# Mutations in a nanobody against a Chloroflexota Hpt domain-containing protein

The target was an Hpt domain-containing protein from a Chloroflexota bacterium.

Target sequence: MTDPIDAAVFAALVEMTGGEIDFVDELVDTYLEDGRNQLDAMRAAVAAEDDRSLGRAAHSLKSGSLNVGAMGLGELCRALEEAARSGSVPDASERVAAIDAGFDGARRELLAEREHRAPR

Starting nanobody, numbered sequentially along the chain: QVQLVETGGGSVQAGDSLTLSCAASERIALNYELGWYRQVPGKEREPVAALNLLNDRENYADSVEGRFTISRDNAKNTMYLRMSSLKPEDTAVYYCAAIRLRRSGPPEVYWGQGTQVTVSS

Predicted complex (target, then binder):
């Protein structure tokens, strides 16, 4: 079973910022806002049967996901990007729904991690 | 403090290609956007191309789409702008920039000193 966020990858992100947790929070917020926008773009691209736009949105969400440790979500995006590039995207709506669910799981874990660190 | 240095400018003929380089003094954090801007004397500096480091999104001005390509080499802390099919209207001083994206407050922007590109007909 794969957690929505790979702890080792996320820890490497924290280390890259020199342990500056405010930077990490900014990166996570940027990722989450962009991810919602890319999901909207994917849905629009499916409706328009626009494989080029679908591939670009999948690529962007893949890149952000891998940077924050959402490795399973990143793999779903990679597969969609490849399908879009090949010109044949079977079950495009189902793939986007799976990505949406994966993004929601990643979002919840990233925000829960932030809440765990917050002083009370 | 991030310092940026552009190289690769020069004088060329219409239809030629040039590649601009922007070397950074240190690795740029993922919450930055890297970009190329250009300025014609008497006009405001305008965006040409941008690369978001977190998600690899590339954006281009309509006037250069399909002709210019932004890229980076993380091992060298260097960003590139490959310009092909150059036109006289591409003549300008080209600047690279690193723009820290924030949810609130003014963005932090680091500019290079610029490199001249001149395209003759």
């Amino acid at each position: 079973m794969t957690d929505p966020i790979d702890a080792a990858v996320f820890a490497a992100l924290v280390e890259m910022t020199g342990g500056e947790i405010d930077f990490v929070d900014e990166l996570v917020d940027t990722y989450l806002e962009d991810g919602r926008n890319q999901l909207d773009a994917m849905r629009a691209a499916v409706a328009a049967e626009d494989d080029r736009s679908l591939g670009r949105a999948a690529h962007s969400l893949k890149s952000g996901s891998l940077n924050v440790g959402a490795m399973g979500l990143g793999e779903l995006c990679r597969a969609l990007e490849e399908a879009a590039r090949s010109g044949s995207v079977p079950d495009a709506s189902e793939r986007v729904a799976a990505i949406d669910a994966g993004f929601d799981g990643a979002r919840r874990e990233l925000l829960a991690e932030r809440e765990h660190r917050a002083p009370r | 403090q991030v310092q940026l240095v552009e190289t690769g400018g020069g004088s060329v003929q219409a239809g030629d290609s040039l590649t601009l380089s922007c070397a950074a003094s240190e690795r740029i954090a993922l919450n930055y956007e890297l970009g190329w801007y250009r300025q014609v004397p008497g006009k405001e500096r305008e965006p040409v191309a941008a690369l978001n480091l977190l998600n690899d999104r590339e954006n281009y001005a309509d006037s250069v789409e399909g002709r210019f390509t932004i890229s980076r080499d993380n091992a060298k802390n260097t960003m590139y702008l490959r310009m092909s099919s150059l036109k006289p209207e591409d003549t300008a001083v080209y600047y690279c920039a690193a723009i820290r994206l924030r949810r609130s407050g003014p963005p932090e922007v680091y500019w290079g000193q610029g490199t001249q590109v001149t395209v003759s007909s």

All structures and binding outcomes described here were computed rather than measured.

Mutant 1. For the Asp56 to Glu variant, predicted binding affinity declined. In the starting design, Asp56 in the binder's CDR2 loop lay against target Ser63 and hydrogen-bonded to it. Glutamate kept the charge but added a methylene, and the mutant could not be placed reliably on the target. The longer side chain may have suited this close polar contact poorly.

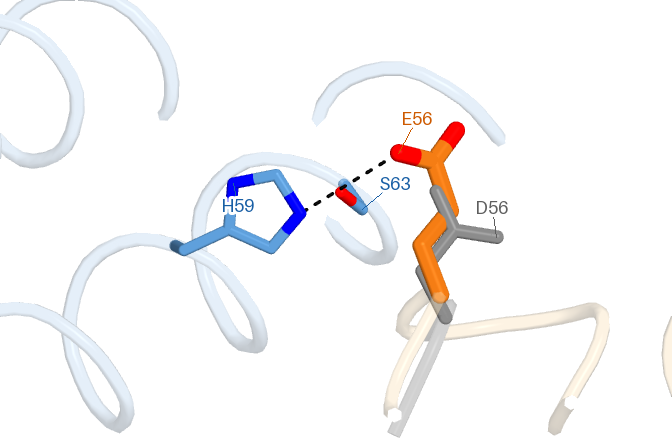
Asp56 to Glu, with the old side chain in gray, the new one in orange, and target His59 and Ser63 in blue. Only one of the repeated predictions is pictured each time, with dashes for its possible hydrogen bonds; the text counts only contacts that most of the models share.

Mutant 2. Changing Leu54 to Ile together with Asp56 to Glu hurt predicted binding relative to the starting design. Leu54, also in CDR2, had rested against target Thr30, Tyr31 and Asn67, with a backbone hydrogen bond to Asn67. No dependable binding geometry emerged for the mutant. Because Glu56 was unfavorable alone, the effect of isoleucine could not be separated.

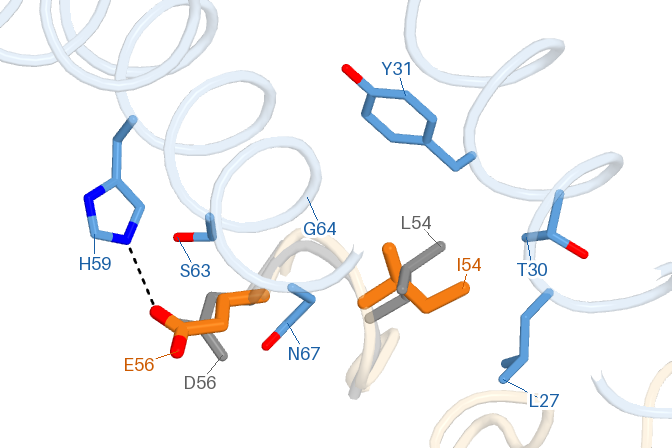
Leu54 to Ile and Asp56 to Glu, near target Thr30, Tyr31, Ser63 and Asn67.

Mutant 3. With Arg57 to Lys in CDR2 and Val109 to Thr in CDR3, the complex was predicted to form about as readily as before. Arg57 had contacted target Ser60, whereas lysine formed a salt bridge with target Asp34. Binder Arg103 also gained contact with target Glu26, while neither residue at position 109 engaged the target consistently. The new contacts brought no clear benefit, and the starting design was retained.

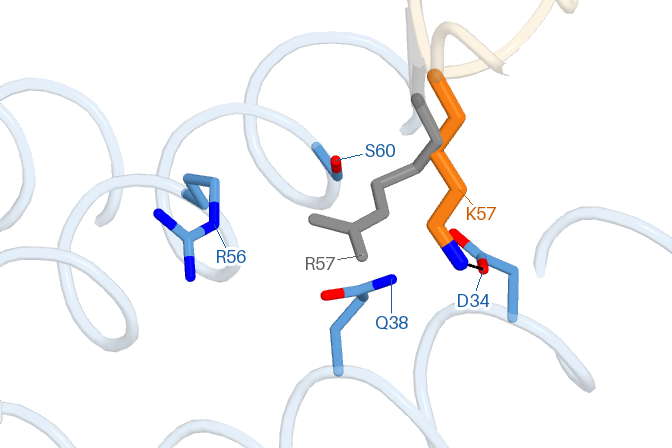
Arg57 to Lys, with target Asp34, Gln38, Arg56 and Ser60.

Mutant 4. For the Leu30 to Gln variant, modelled affinity fell. Leu30 in CDR1 had nestled against target Met16, Leu27 and Asn67, a largely nonpolar patch. The mutant's position on the target was uncertain, plausibly because a polar amide is more costly to remove from water than a leucine side chain.

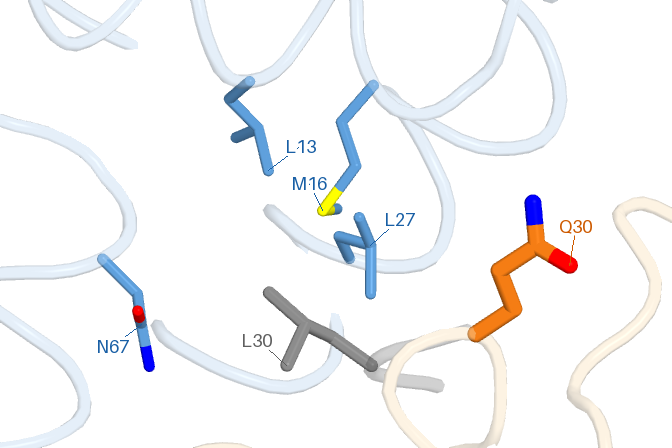
Leu30 to Gln, overlaid on the earlier design's pose, with target Leu13, Met16, Leu27 and Asn67.

Mutant 5. The paired CDR2 mutations Leu53 to Val and Leu54 to Asn weakened predicted binding. Leu53 had only grazed target Asn67, whereas Leu54 had lain against target Thr30, Tyr31 and Asn67. No well-defined complex was obtained. Loss of the hydrophobic side chain at position 54 was a plausible cause, although neither mutation was tested alone.

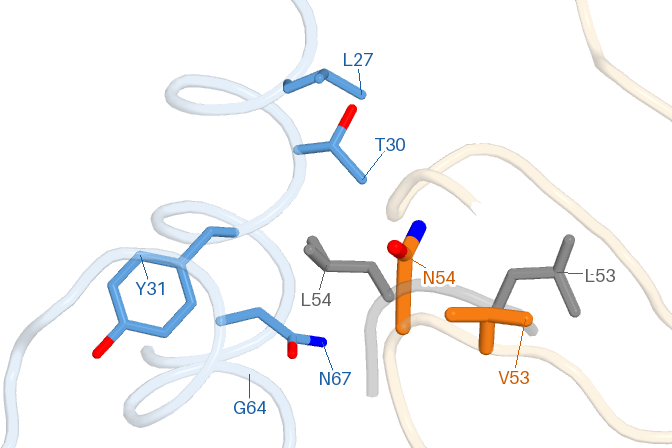
Leu53 to Val and Leu54 to Asn, with target Leu27, Thr30, Tyr31 and Asn67.

Mutant 6. When the binder carried Asp56 to Lys, the complex was expected to form less readily. A long, positive side chain replaced the short acid that had bonded to target Ser63, and the binding mode became unclear. Since glutamate had also been unfavorable, length offered a more consistent explanation than charge alone.

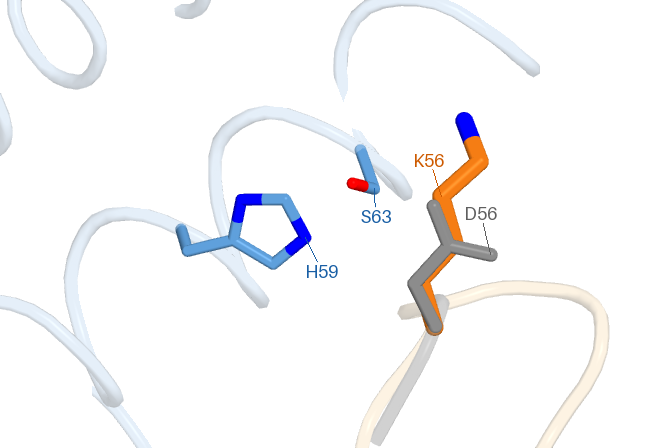
Asp56 to Lys, overlaid on the earlier design's pose, with target His59 and Ser63.

Mutant 7. For the variant combining Leu54 to Ser, Arg57 to Tyr and Arg100 to Trp, computed affinity declined. Arg100 in CDR3 had lain against target Phe23 and formed a salt bridge with target Glu26. The mutations shrank the side chain facing target Thr30 and Tyr31 and exchanged both arginines for aromatic residues. The mutant had no reliable placement, and no single mutation could be held responsible.

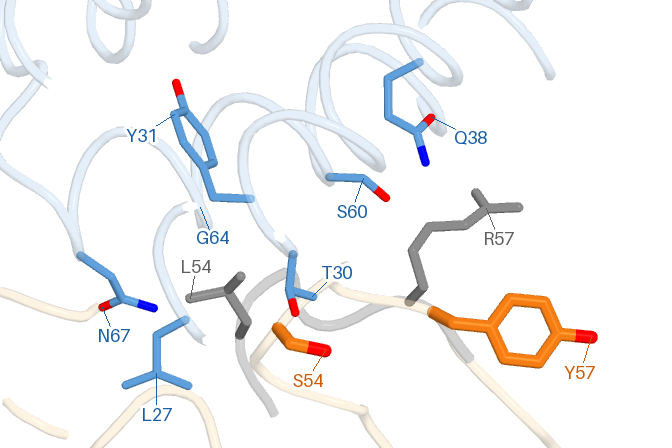
Leu54 to Ser and Arg57 to Tyr, with target Thr30, Tyr31, Gln38, Ser60 and Asn67.

Mutant 8. The Arg100 to Phe change hurt predicted binding. Phenylalanine could in principle have stacked with target Phe23, but no convincing arrangement of the complex was found. A flexible, positive side chain probably suited this site beside the acidic target Glu26 better than a rigid, neutral ring.

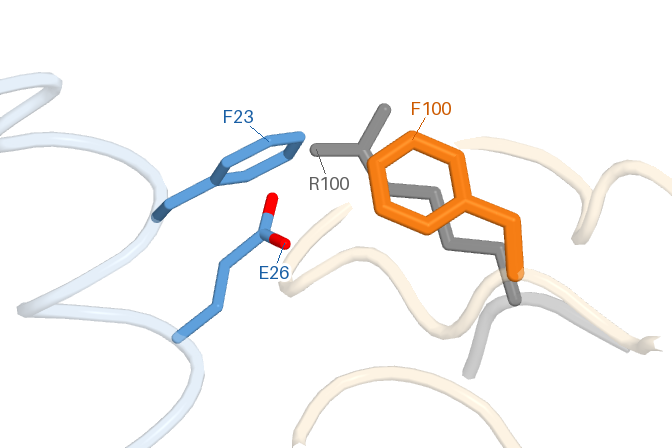
Arg100 to Phe, overlaid on the earlier design's pose, with target Phe23 and Glu26.

Mutant 9. With Asn31 to Phe and Leu54 to Ser, the complex was predicted to form less readily. Asn31 in CDR1 had hydrogen-bonded to target Glu26 and touched target Leu27. A phenyl ring could not supply that bond, and serine lacked the nonpolar bulk of Leu54. The mutant's contacts were too uncertain to show which change mattered, and the starting design remained the best so far.

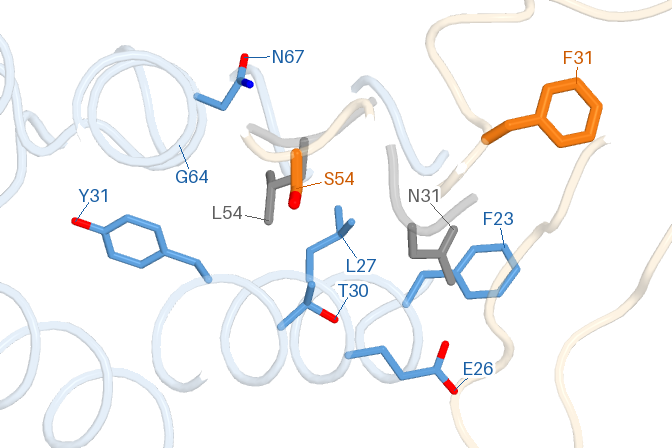
Asn31 to Phe and Leu54 to Ser, overlaid on the earlier design's pose, with target Phe23, Glu26, Leu27, Thr30 and Tyr31.

Mutant 10. For the variant with Asn31 to Trp, Arg100 to Lys and Pro107 to Ser, predicted affinity improved. Position 31 gave up its hydrogen bond to target Glu26, but the indole spread across target Met16, Thr17, Phe23 and Leu27, probably burying more nonpolar surface. Lys100 kept the contact with target Phe23 without the salt bridge, and position 107 in CDR3 had no persistent contact before or after. Binder Asn55 gained packing against target Asp34 and a backbone hydrogen bond to target Ser60, while binder Asp56 no longer lay against target Ser63. This mutant alone could not apportion the benefit, and all three mutations were carried forward.

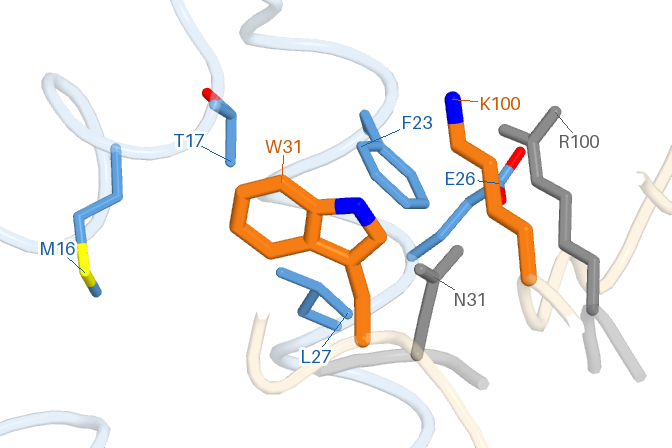
Asn31 to Trp and Arg100 to Lys, with target Met16, Thr17, Phe23, Glu26 and Leu27.

Mutant 11. Adding Asn55 to Val, Asp56 to Glu and Arg103 to Pro impaired modelled binding. In the best design so far, binder Asn55 hydrogen-bonded to target Asp34, binder Asp56 to target His59, and binder Arg103 made a backbone hydrogen bond with target Glu26. Valine has no polar side-chain group, glutamate lengthens the acid, and proline restricts the backbone and lacks an amide hydrogen. Any of these could have contributed to the poorly defined complex.

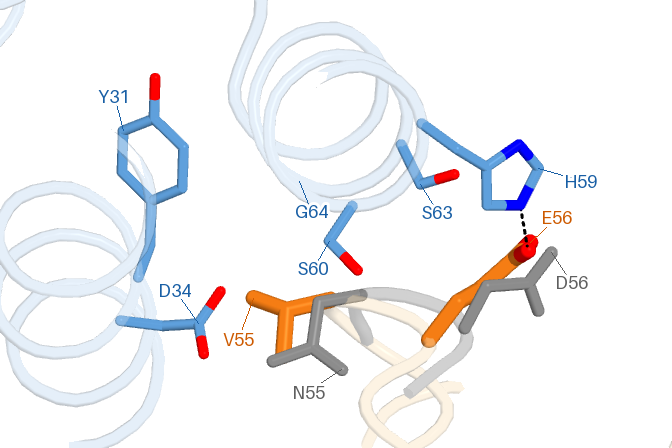
Asn55 to Val and Asp56 to Glu, with target Asp34, His59, Ser60 and Ser63.

Mutant 12. After the reversion Trp31 to Asn, the complex was expected to form less readily than with mutant 10. Asparagine still touched target Leu27 but no longer reached Met16, Thr17 or Phe23. Binder Leu30 shifted from target Leu13 to Leu27, and CDR2 lost hydrogen bonds to target His59 and Ser60 while regaining contact with Ser63. Because Lys100 and Ser107 were unchanged, this comparison isolated a benefit of Trp31, most likely its coverage of the hydrophobic patch. Tryptophan was kept.

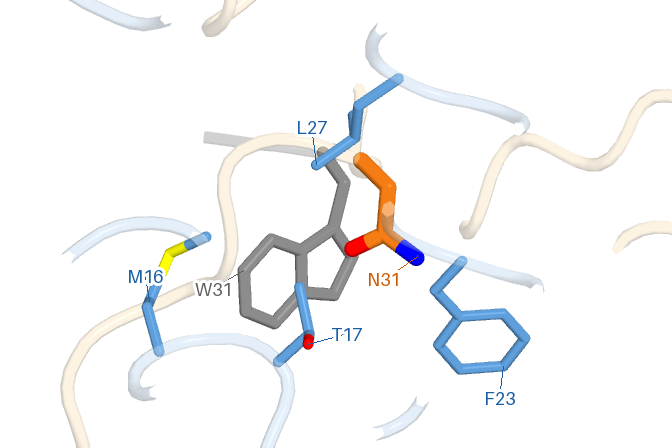
Trp31 to Asn, with target Met16, Thr17, Phe23 and Leu27.

Mutant 13. For the Leu54 to Asp variant, predicted affinity fell sharply. Leucine had fitted against target Thr30, Tyr31 and Asn67, whereas the mutant could not be positioned with any certainty. Aspartate presumably both removed nonpolar packing and introduced a charge that was costly to bury against these helical residues.

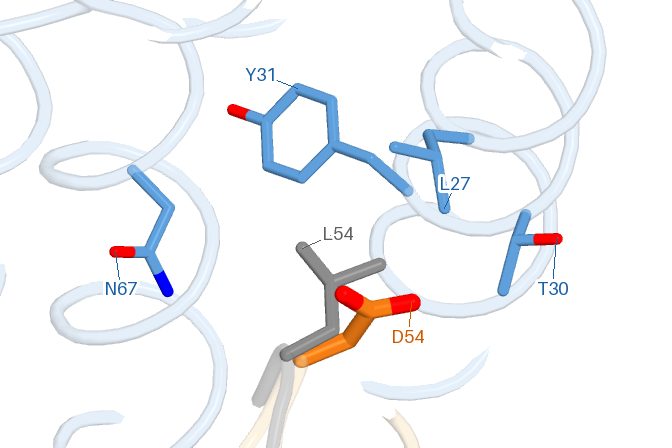
Leu54 to Asp, overlaid on the earlier design's pose, with target Leu27, Thr30, Tyr31 and Asn67.

Mutant 14. The Tyr32 to Phe change helped predicted binding. It removed a hydroxyl from a CDR1 residue that had no lasting contact with the target in either form. Elsewhere, binder Leu54 lost contact with target Tyr31, and binder Asn55 lost its backbone hydrogen bond to target Ser60. The contacts did not explain the gain. Phe32 was carried forward.

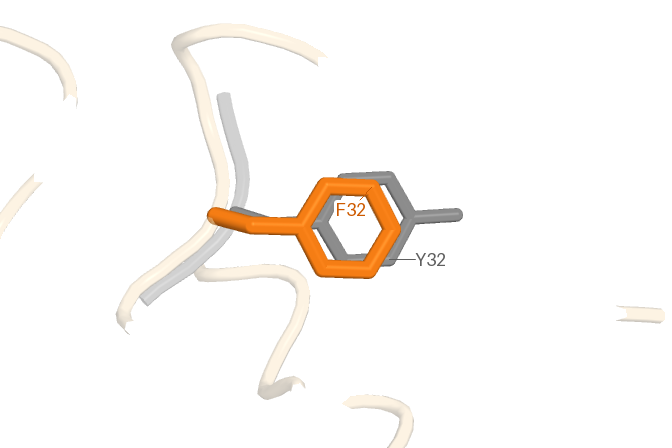
Tyr32 to Phe, with no target residue close enough to be drawn.

Mutant 15. With Leu54 to Ile, the complex was predicted to form far less readily. In the best design so far, Leu54 contacted target Thr30 and Asn67 and made backbone hydrogen bonds with target Ser63 and Asn67. The mutant yielded no trustworthy binding geometry. Isoleucine matches leucine in size and is also hydrophobic, but it branches nearer the backbone, which suggested that this site depended on side-chain shape.

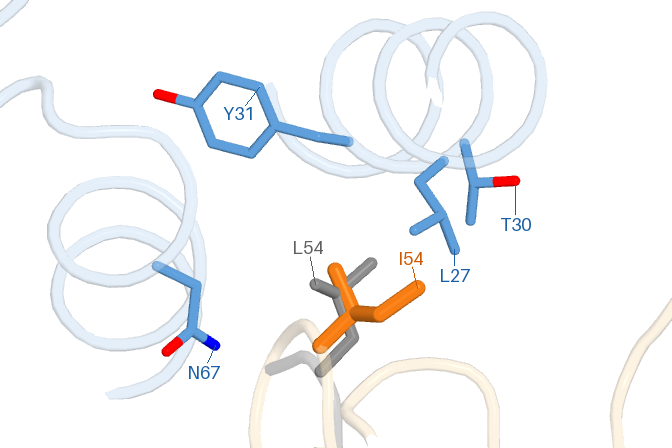
Leu54 to Ile, with target Leu27, Thr30, Tyr31 and Asn67.

Mutant 16. For the Gly105 to Arg variant, computed affinity improved. Neither residue at this CDR3 position held a stable contact with the target. Binder Leu30 gained contact with target Leu27 and binder Asn55 recovered its backbone bond to target Ser60, while binder Arg103 lost contact with target Asp29 and a salt bridge with target Glu33. A stiffer loop or added positive charge may have helped, but the contacts established no cause. Arg105 was carried forward.

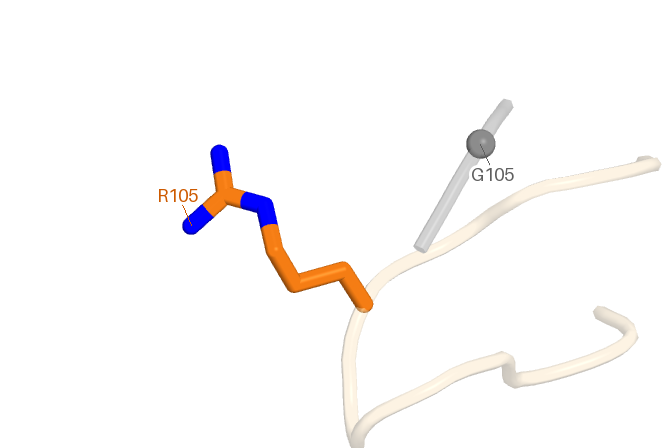
Gly105 to Arg, with the earlier binder overlaid on the new pose and no target residue near enough to be drawn.

Mutant 17. The combined CDR2 mutations Asn52 to Arg and Arg57 to Ser strengthened predicted binding. Asn52 had made no consistent contact, whereas Arg52 lay against target Thr30 and formed a salt bridge with target Asp34. In the best design so far, Arg57 had supplied the bridge to Asp34 and contacted target Gln38 and Ser60, all of which Ser57 only brushed. Binder Leu54 regained target Tyr31, and binder Arg102 gained a salt bridge with target Glu20 and contact with Glu26. Packing was lost between binder Leu30 and target Leu27 and Asn67, and between binder Asn55 and target Asp34. Position 52 may have offered a better approach to Asp34, although the mutations were not tested separately. Both were kept.

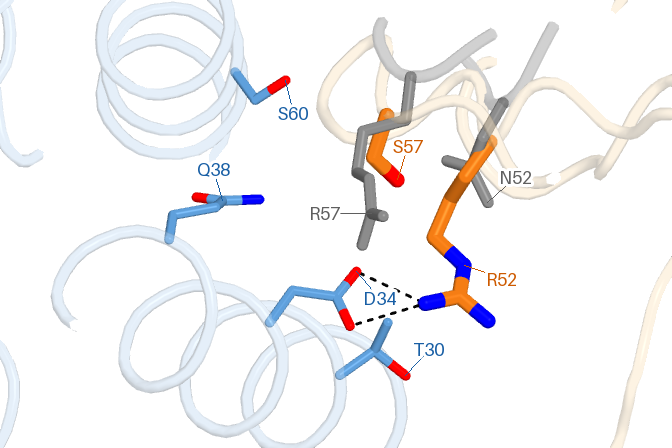
Asn52 to Arg and Arg57 to Ser, with target Thr30, Asp34, Gln38 and Ser60.

Mutant 17 was the best design overall, with a confidently modelled interface and far better predicted binding than the starting nanobody. It carried Asn31 to Trp, Tyr32 to Phe, Asn52 to Arg, Arg57 to Ser, Arg100 to Lys, Gly105 to Arg and Pro107 to Ser.

Final sequence: QVQLVETGGGSVQAGDSLTLSCAASERIALWFELGWYRQVPGKEREPVAALRLLNDSENYADSVEGRFTISRDNAKNTMYLRMSSLKPEDTAVYYCAAIKLRRSRPSEVYWGQGTQVTVSS

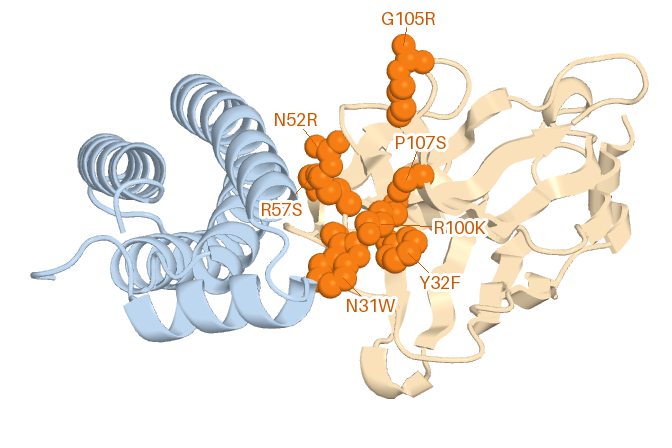
The final complex, with the target in pale blue, the binder in pale orange and the side chains that differ from the start as orange spheres.

Against this largely helical surface, the predictions favored hydrophobic anchors bordered by polar and positive residues. The best-supported anchors were binder Leu30 against target Leu13 and Met16, the large aromatic Trp31 across target Met16, Thr17, Phe23 and Leu27, and Leu54 against target Thr30 and Tyr31, with its backbone hydrogen bond to Asn67. Short polar residues lay alongside, with binder Asp56 bonding to target His59 and binder Asn55 to target Asp34.

Long, positive side chains completed the favored interface, although their individual contributions were not isolated. Binder Arg52 paired with target Asp34, binder Arg102 with target Glu20 and Glu26, and binder Lys100 lay against target Phe23. Binder Phe32 and Arg105 were also favored despite lacking steady contacts. The predictions argued against polar replacements for the anchoring leucines, even the closely related isoleucine at position 54, a return to asparagine at 31, longer charged side chains at 56, and an aromatic ring at 100.